Side-chain substitutions in a nanobody against an Aquimarina TonB C-terminal domain-containing protein

The nanobody covers a surface of this Aquimarina TonB C-terminal domain-containing protein where a helix, a loop and several strands meet, mixing acidic side chains with aromatic and aliphatic ones. The target chain shown may be only one domain of the protein. None of these binders has been made or assayed, and every structure and effect on binding is a prediction.

Target: MQKTFLFTIVCVIINFTGNSQVHEEQEILLIKPTKKEQVYNNDMVDEKAIFKGGDSKLFKFYKNNSKFKIKDFEIPNKSTYFKLYIDCDGNVYSHKIIKSISVNHDKEVEKLVSLMPKWKPAKNNNKLVKVVLIDYITFQ

Starting nanobody: QVQLQESGGGLVQAGGSLRLSCAASGSISSRSQMTWYRQAPGKQREWVATMNFMNKTKYASSVEGRFTLSRDNAKNTVYLQMNSLKPEDTAVYYCNLSYKLVEYWGQGTQVTVSS

Modelled complex:
Amino acid sequence: MQKTFLFTIVCVIINFTGNSQVHEEQEILLIKPTKKEQVYNNDMVDEKAIFKGGDSKLFKFYKNNSKFKIKDFEIPNKSTYFKLYIDCDGNVYSHKIIKSISVNHDKEVEKLVSLMPKWKPAKNNNKLVKVVLIDYITFQ
Amino acid sequence: QVQLQESGGGLVQAGGSLRLSCAASGSISSRSQMTWYRQAPGKQREWVATMNFMNKTKYASSVEGRFTLSRDNAKNTVYLQMNSLKPEDTAVYYCNLSYKLVEYWGQGTQVTVSS
């Protein structure tokens, strides 16, 4: 209940004081009203959200799970570009297509995102934060 | 911001060799790729070669077997070894770094191959 619960609540509530402790006698769950939740640029935070194993593993994840053949080069007119939204727990909770090559490839990206395991979450100012990042997949 | 510095161009006789360098400075994504382009006088810029983040390379058919990409990770530098140069290889060679639709370009380096 202590660290795990506080980390989850702190991330959803962008509140600096989320490290406080709640002890055994009181099962009081503090629902802290807070400011609108911010989504940081993953390139600008102190510790980036990272697919576990890094970019090589992320590429292998795409390659192993895509029904389309993919390439390990960025070829803009053959690539689908998209945003990934990663929460404080490392879940990829949303995506957005920002450059499409076809509806079928967009649906494949949606499927691949839905299959993603948890990422290492981002931190900023020693707090877990939500982030957005851009990624791409080059389809043959 | 990323800045690219090309070097190694010059005048060489046909059949000769040159090694171009592209040194990158600044914050570089681990998934960026480096590409060489060239542009001869009066012609459109053409793709020469690309190295991706996993050191995999591709070459234009006109240079395959003669040009080789390599990298020095410690110096953040990519090299284009150009062997068996032909007068048709005469061009300004440009280094490009691409990262998720963002491109950075060097200033270019002249390669002149005399017959």

Numbering runs sequentially along each chain, without an antibody scheme, and residues are the binder's unless labelled as the target's. At the start, CDR1 reaches target D55, E74, D135 and Y136, CDR2 lies against target F59, D72 and F73, and CDR3 meets target E74, Y81, I134 and Y136. Each mutant is made from, and compared with, the best design so far, called the incumbent.

(1) R31E with Y99L leaves computed binding about level. In CDR1, R31 rests on target D55 and Y136 and forms a salt bridge with target D135, whereas E31 sits near the like charges of target D43 and D55. In CDR3, L99 gives up the tyrosine's faint touch on target E74. A new salt bridge from K100 to target D135 may offset the losses.

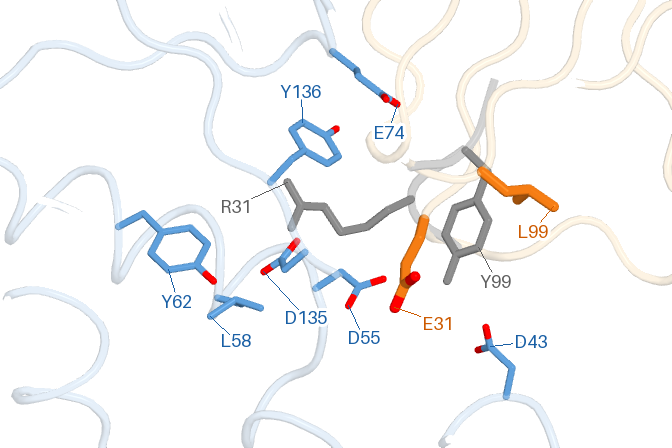
R31E and Y99L near target D43, D55, E74, D135 and Y136, with old side chains gray, new ones orange and target residues blue. Throughout, dashed lines are the polar contacts of just the one model drawn; the discussion ignores those that don't recur across predictions.

(2) R31M ranks about the same as the incumbent. Methionine still lies against target D55 but loses target Y136 and the salt bridge to target D135. K100 again pairs with that aspartate, which suggests that either loop can supply its positive partner.

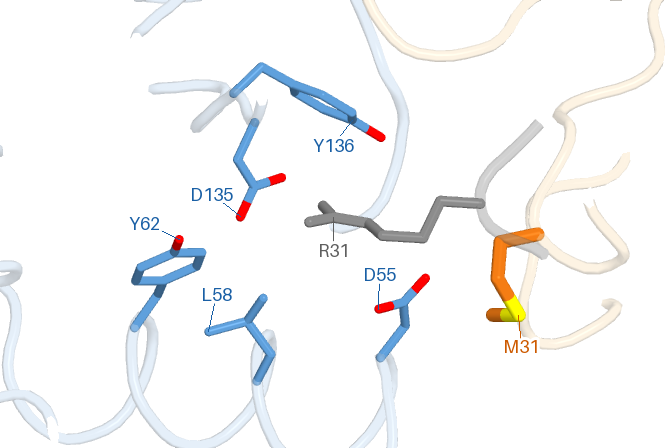
R31M with target D55, D135 and Y136.

(3) T50Y is less likely to bind, by the model. The small CDR2 threonine sits against target F73, and with tyrosine there the complex cannot be placed reliably. The larger ring may simply not fit.

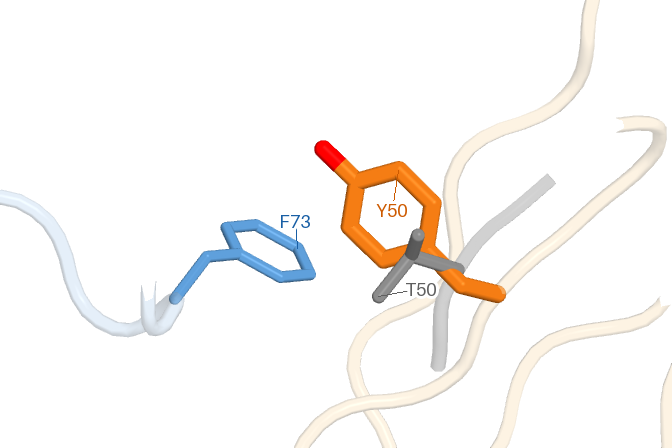
T50Y beside target F73.

(4) R31K with Y99W makes no clear difference to predicted affinity. Lysine keeps the contact with target D55 and the salt bridge to target D135, though not the contact with target Y136. Tryptophan only grazes target D43 and E74, so its added surface goes largely unused.

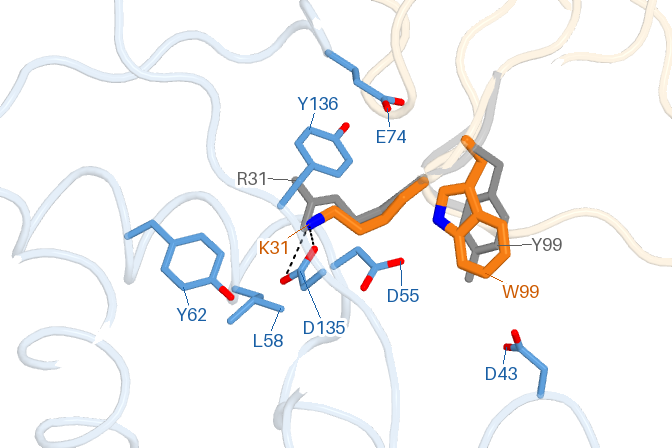
R31K and Y99W with target D43, D55, E74, D135 and Y136.

(5) N52R comes out behind in the prediction. In CDR2, N52 hydrogen-bonds to both the backbone and side chain of target D72 and lies against target F73. Arginine might seem suited to an aspartate, but the mutant has no dependable pose, perhaps because this close fit cannot take a long side chain.

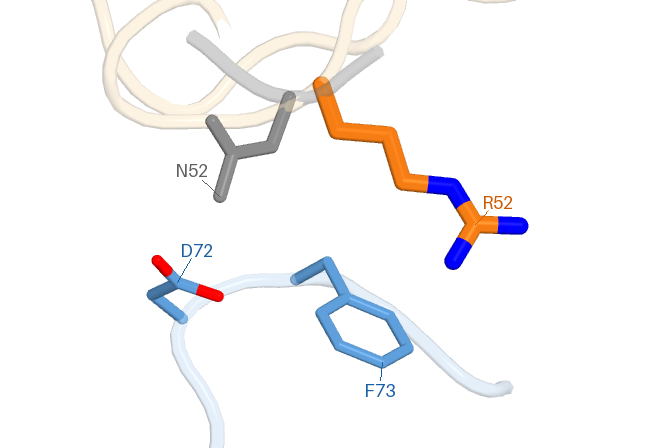
N52R beside target D72 and F73.

(6) With Y99I, computed binding goes up sharply, and the mutant becomes the incumbent. Tyrosine only brushes target E74, and isoleucine makes no lasting target contact. Elsewhere, S98 gains a hydrogen bond to target E74 and the R31 backbone gains one to target D55, while N52 and K100 each lose one. These exchanges hardly explain so large a gain. The β-branched isoleucine may favor a useful CDR3 shape; leucine and tryptophan bring no such gain, although each is tried only alongside another substitution.

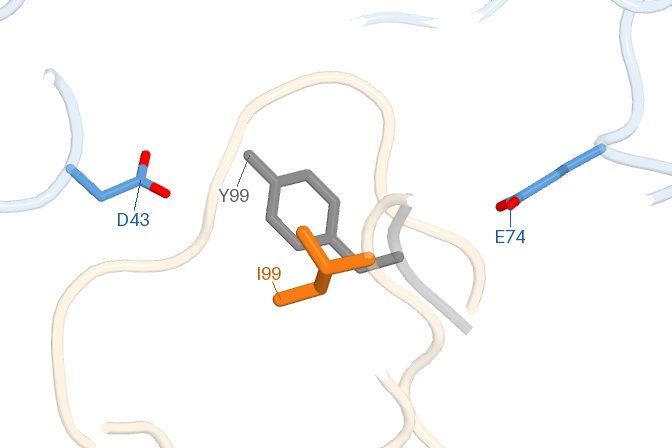
Y99I with target D43 and E74.

(7) I28G leaves the ranking essentially unchanged. Isoleucine and glycine alike only skim target K48, so this CDR1 side chain appears to add little to the interface.

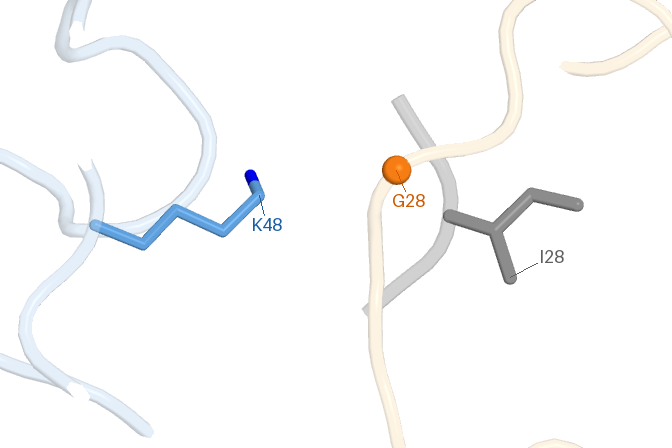
I28G near target K48.

(8) S29N is about as likely to bind as the incumbent, by the model. The CDR1 serine's slight contacts with target D43 and K48 disappear, and R31 settles against target D135. Position 29 seems peripheral.

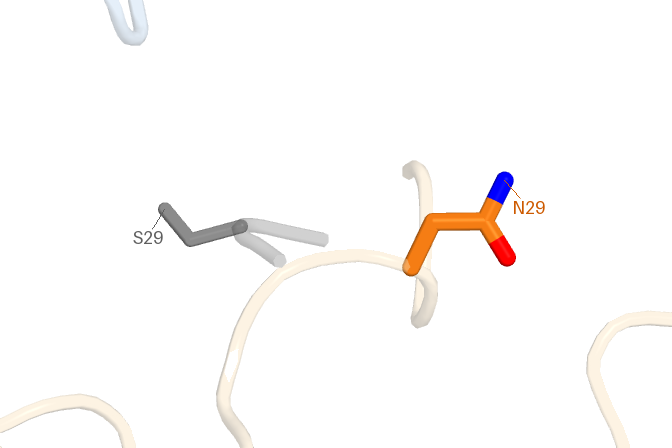
S29N, with the old binder laid onto the new pose and no target residue near enough to draw.

(9) For S27H with Q33K, both in CDR1, predicted affinity is much lower. Histidine improves on the serine's marginal contacts, hydrogen-bonding to the backbone of target D43 and lying against target D43 and M44. However, Q33 rests on target E74 and hydrogen-bonds to its backbone, while K33 scarcely reaches it despite the complementary charge. S98 also loses its bond to that glutamate. The weaker hold on target E74 is a plausible cause, but the two substitutions are not separated.

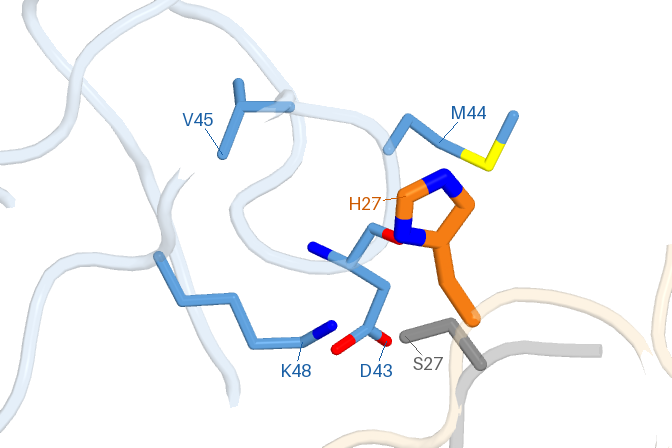
S27H with target D43, M44, V45 and K48.

(10) I28V with F53L ranks far worse. In the incumbent, I28 is barely in reach of target K48, while F53 in CDR2 lies against D55 and F59 on the target helix. The mutant yields no reliable pose. Since position 28 tolerates even glycine, loss of the aromatic ring is the likelier cause, though this is an inference.

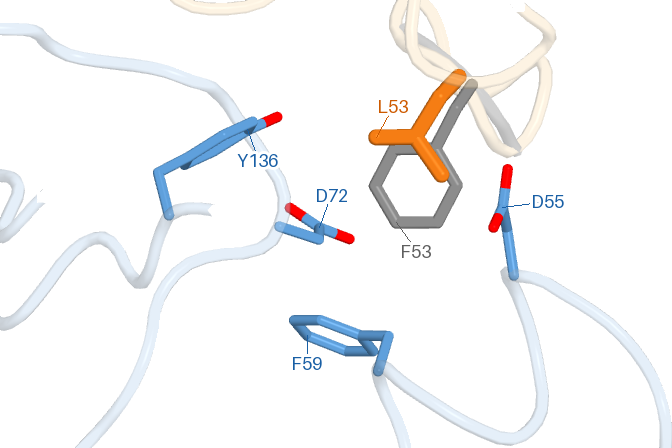
F53L with target D55, F59, D72 and Y136.

(11) T50D lowers computed binding. Aspartate contacts target F73 just as threonine does, so the contacts alone do not explain the drop. A charge may be costly to bury against that ring, and together with T50Y this suggests a need for something small and neutral.

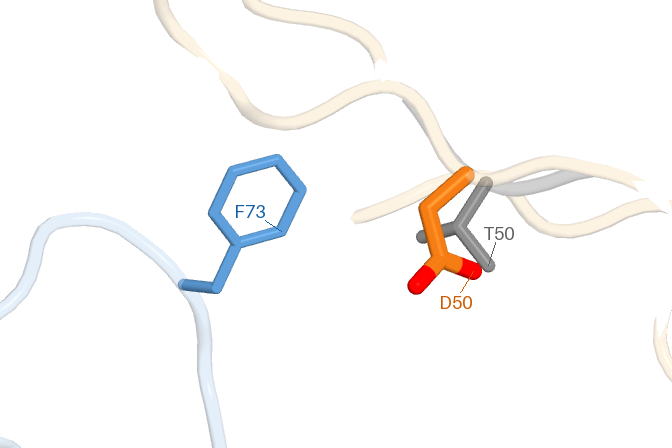
T50D beside target F73.

(12) S98R comes out ahead in the prediction and is the new incumbent. The CDR3 serine's hydrogen bond to target E74 gives way to packing against both target E74 and P76. Arginine's length probably lets it cover more of this loop, and its charge suits the acidic surroundings, although no salt bridge appears.

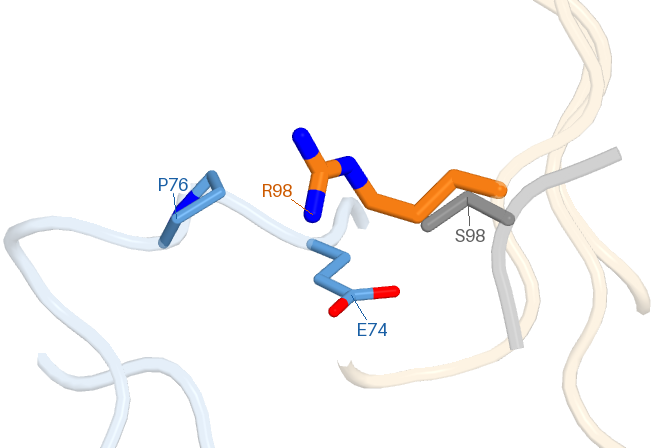
S98R with target E74 and P76.

(13) N52V is far less likely to bind, by the model. Valine keeps the contact with target F73, but its side chain cannot hydrogen-bond to the backbone of target D72. T50 and K56 also lose touch with target F73, and a new salt bridge from R98 to target E74 does not compensate. With N52R, this suggests that a short polar side chain holds CDR2 in register.

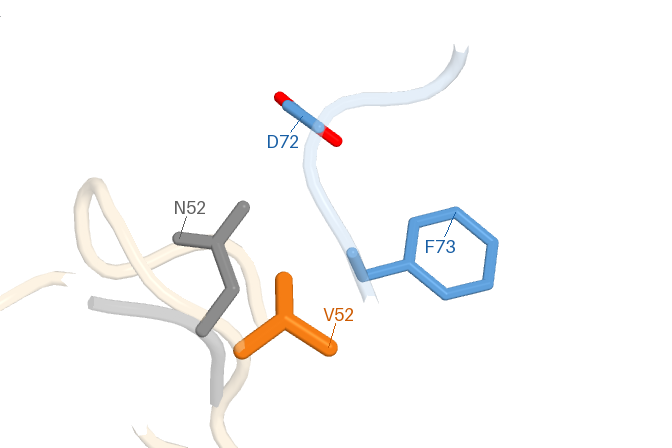
N52V beside target D72 and F73.

(14) R31K with V102D ranks better and replaces the incumbent. Lysine preserves the packing on target D55 and Y136 and the salt bridge to target D135, losing only a hydrogen bond to the backbone of target Y136. Neither valine nor aspartate at CDR3 position 102 holds a target contact. The contacts offer no reason for the gain, and neither substitution can be credited alone.

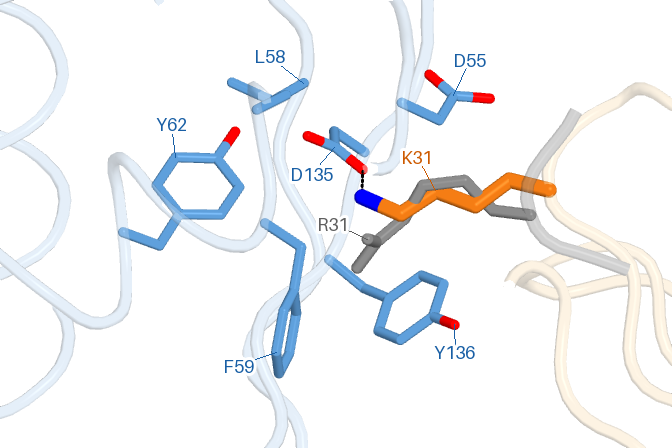
R31K with target D55, F59, Y62, D135 and Y136.

(15) K100M has little effect on predicted affinity. The CDR3 lysine lies along target I134 and Y136 and hydrogen-bonds to the backbone of the former. Methionine loses that bond but keeps the packing and extends it to target D135, while S29 gains a hydrogen bond to target D43. A long, flexible chain may matter more here than charge.

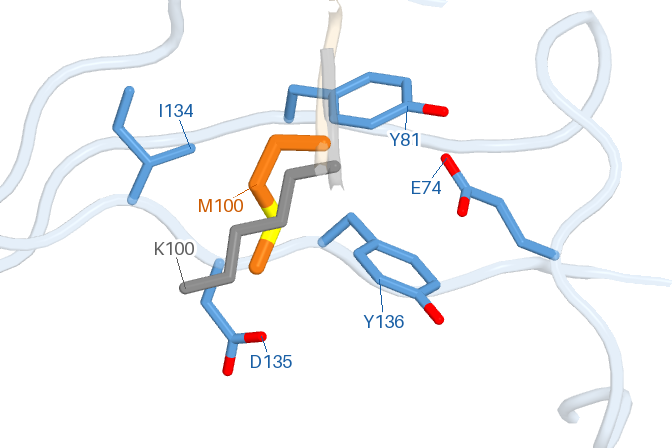
K100M with target Y81, I134, D135 and Y136.

(16) With L101F, computed binding goes down. The CDR3 leucine rests on target Y81, and phenylalanine keeps this contact while also reaching target I98 and K99. The wider contact does not account for the loss; the rigid ring may fit less comfortably against the strands.

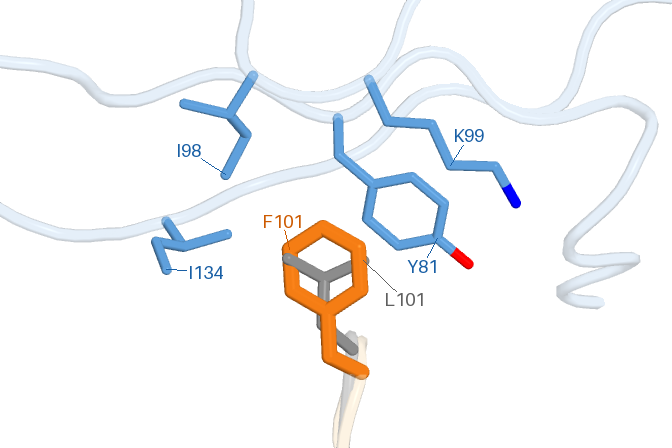
L101F with target Y81, I98, K99 and I134.

(17) R98S comes out behind the incumbent in the prediction. Serine recovers its hydrogen bond to target E74 but gives up the packing on target E74 and P76. This reversal supports the value of arginine in a second sequence background.

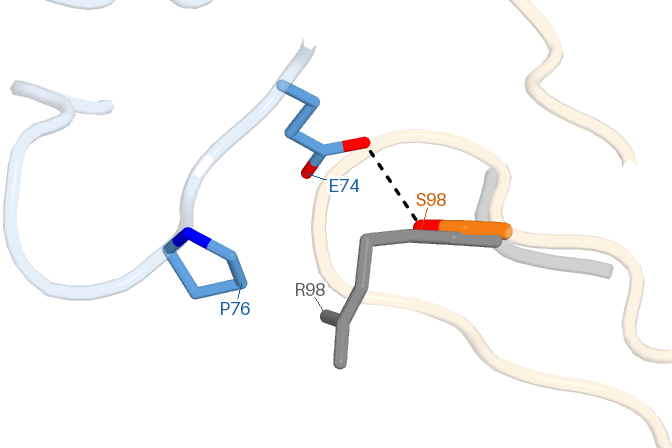
R98S with target E74 and P76.

(18) S29P ranks level with the incumbent. Proline leans on target D43, where serine has no persistent contact, but this addition at the rim brings no evident benefit.

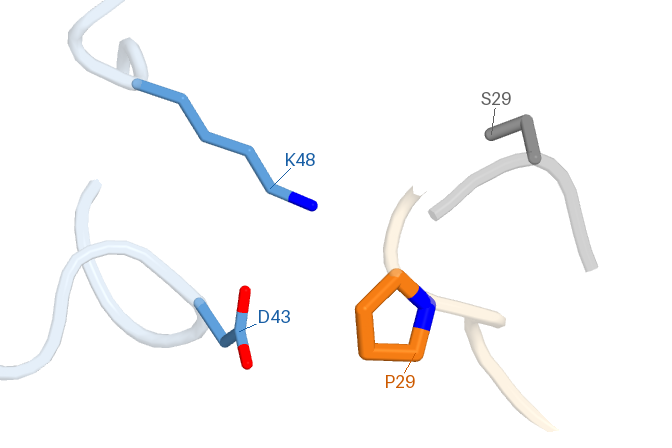
S29P near target D43 and K48, with the old binder laid onto the new pose.

The best design overall is mutant 14, which carries R31K, S98R, Y99I and V102D. It ranks far better than the starting nanobody, and its interface is predicted with confidence.

Final nanobody: QVQLQESGGGLVQAGGSLRLSCAASGSISSKSQMTWYRQAPGKQREWVATMNFMNKTKYASSVEGRFTLSRDNAKNTVYLQMNSLKPEDTAVYYCNLRIKLDEYWGQGTQVTVSS

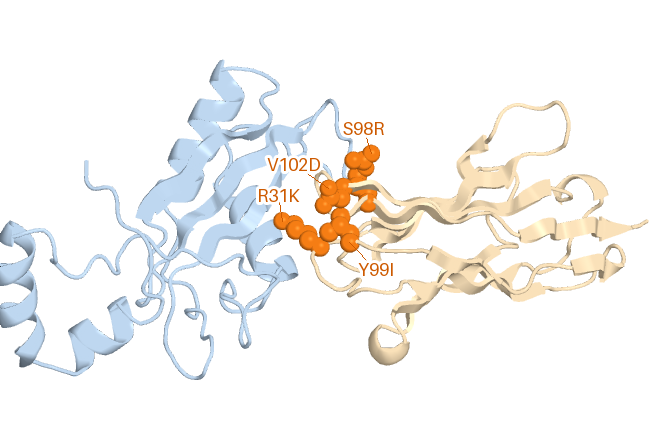
The final complex, with the target pale blue, the binder pale orange and the side chains that differ from the start as orange spheres.

The predictions favor a close hold on the target loop from D72 to P76. That means a small, neutral threonine at 50 against target F73, asparagine at 52 for the backbone of target D72, and a long arginine at 98 across target E74 and P76. Glutamine at 33, bonded to the backbone of target E74, is probably worth keeping, as is phenylalanine at 53 on the target helix. M54, K56 and K58 add contacts but are never varied. On the strands, the model favors leucine at 101 against target Y81 and accepts lysine or methionine at 100. Lysine at 31 pairs with target D135, though that position is tolerant, as are 28 and 29. Away from direct contact, isoleucine at 99 is strongly favored, while aspartate at 102 is supported only together with K31.

The predictions disfavor bulk or negative charge at 50, a long or nonpolar replacement at 52, phenylalanine at 101 and a return to serine at 98. Although this surface is acidic, added positive charge appears to help only where the side chain also fits.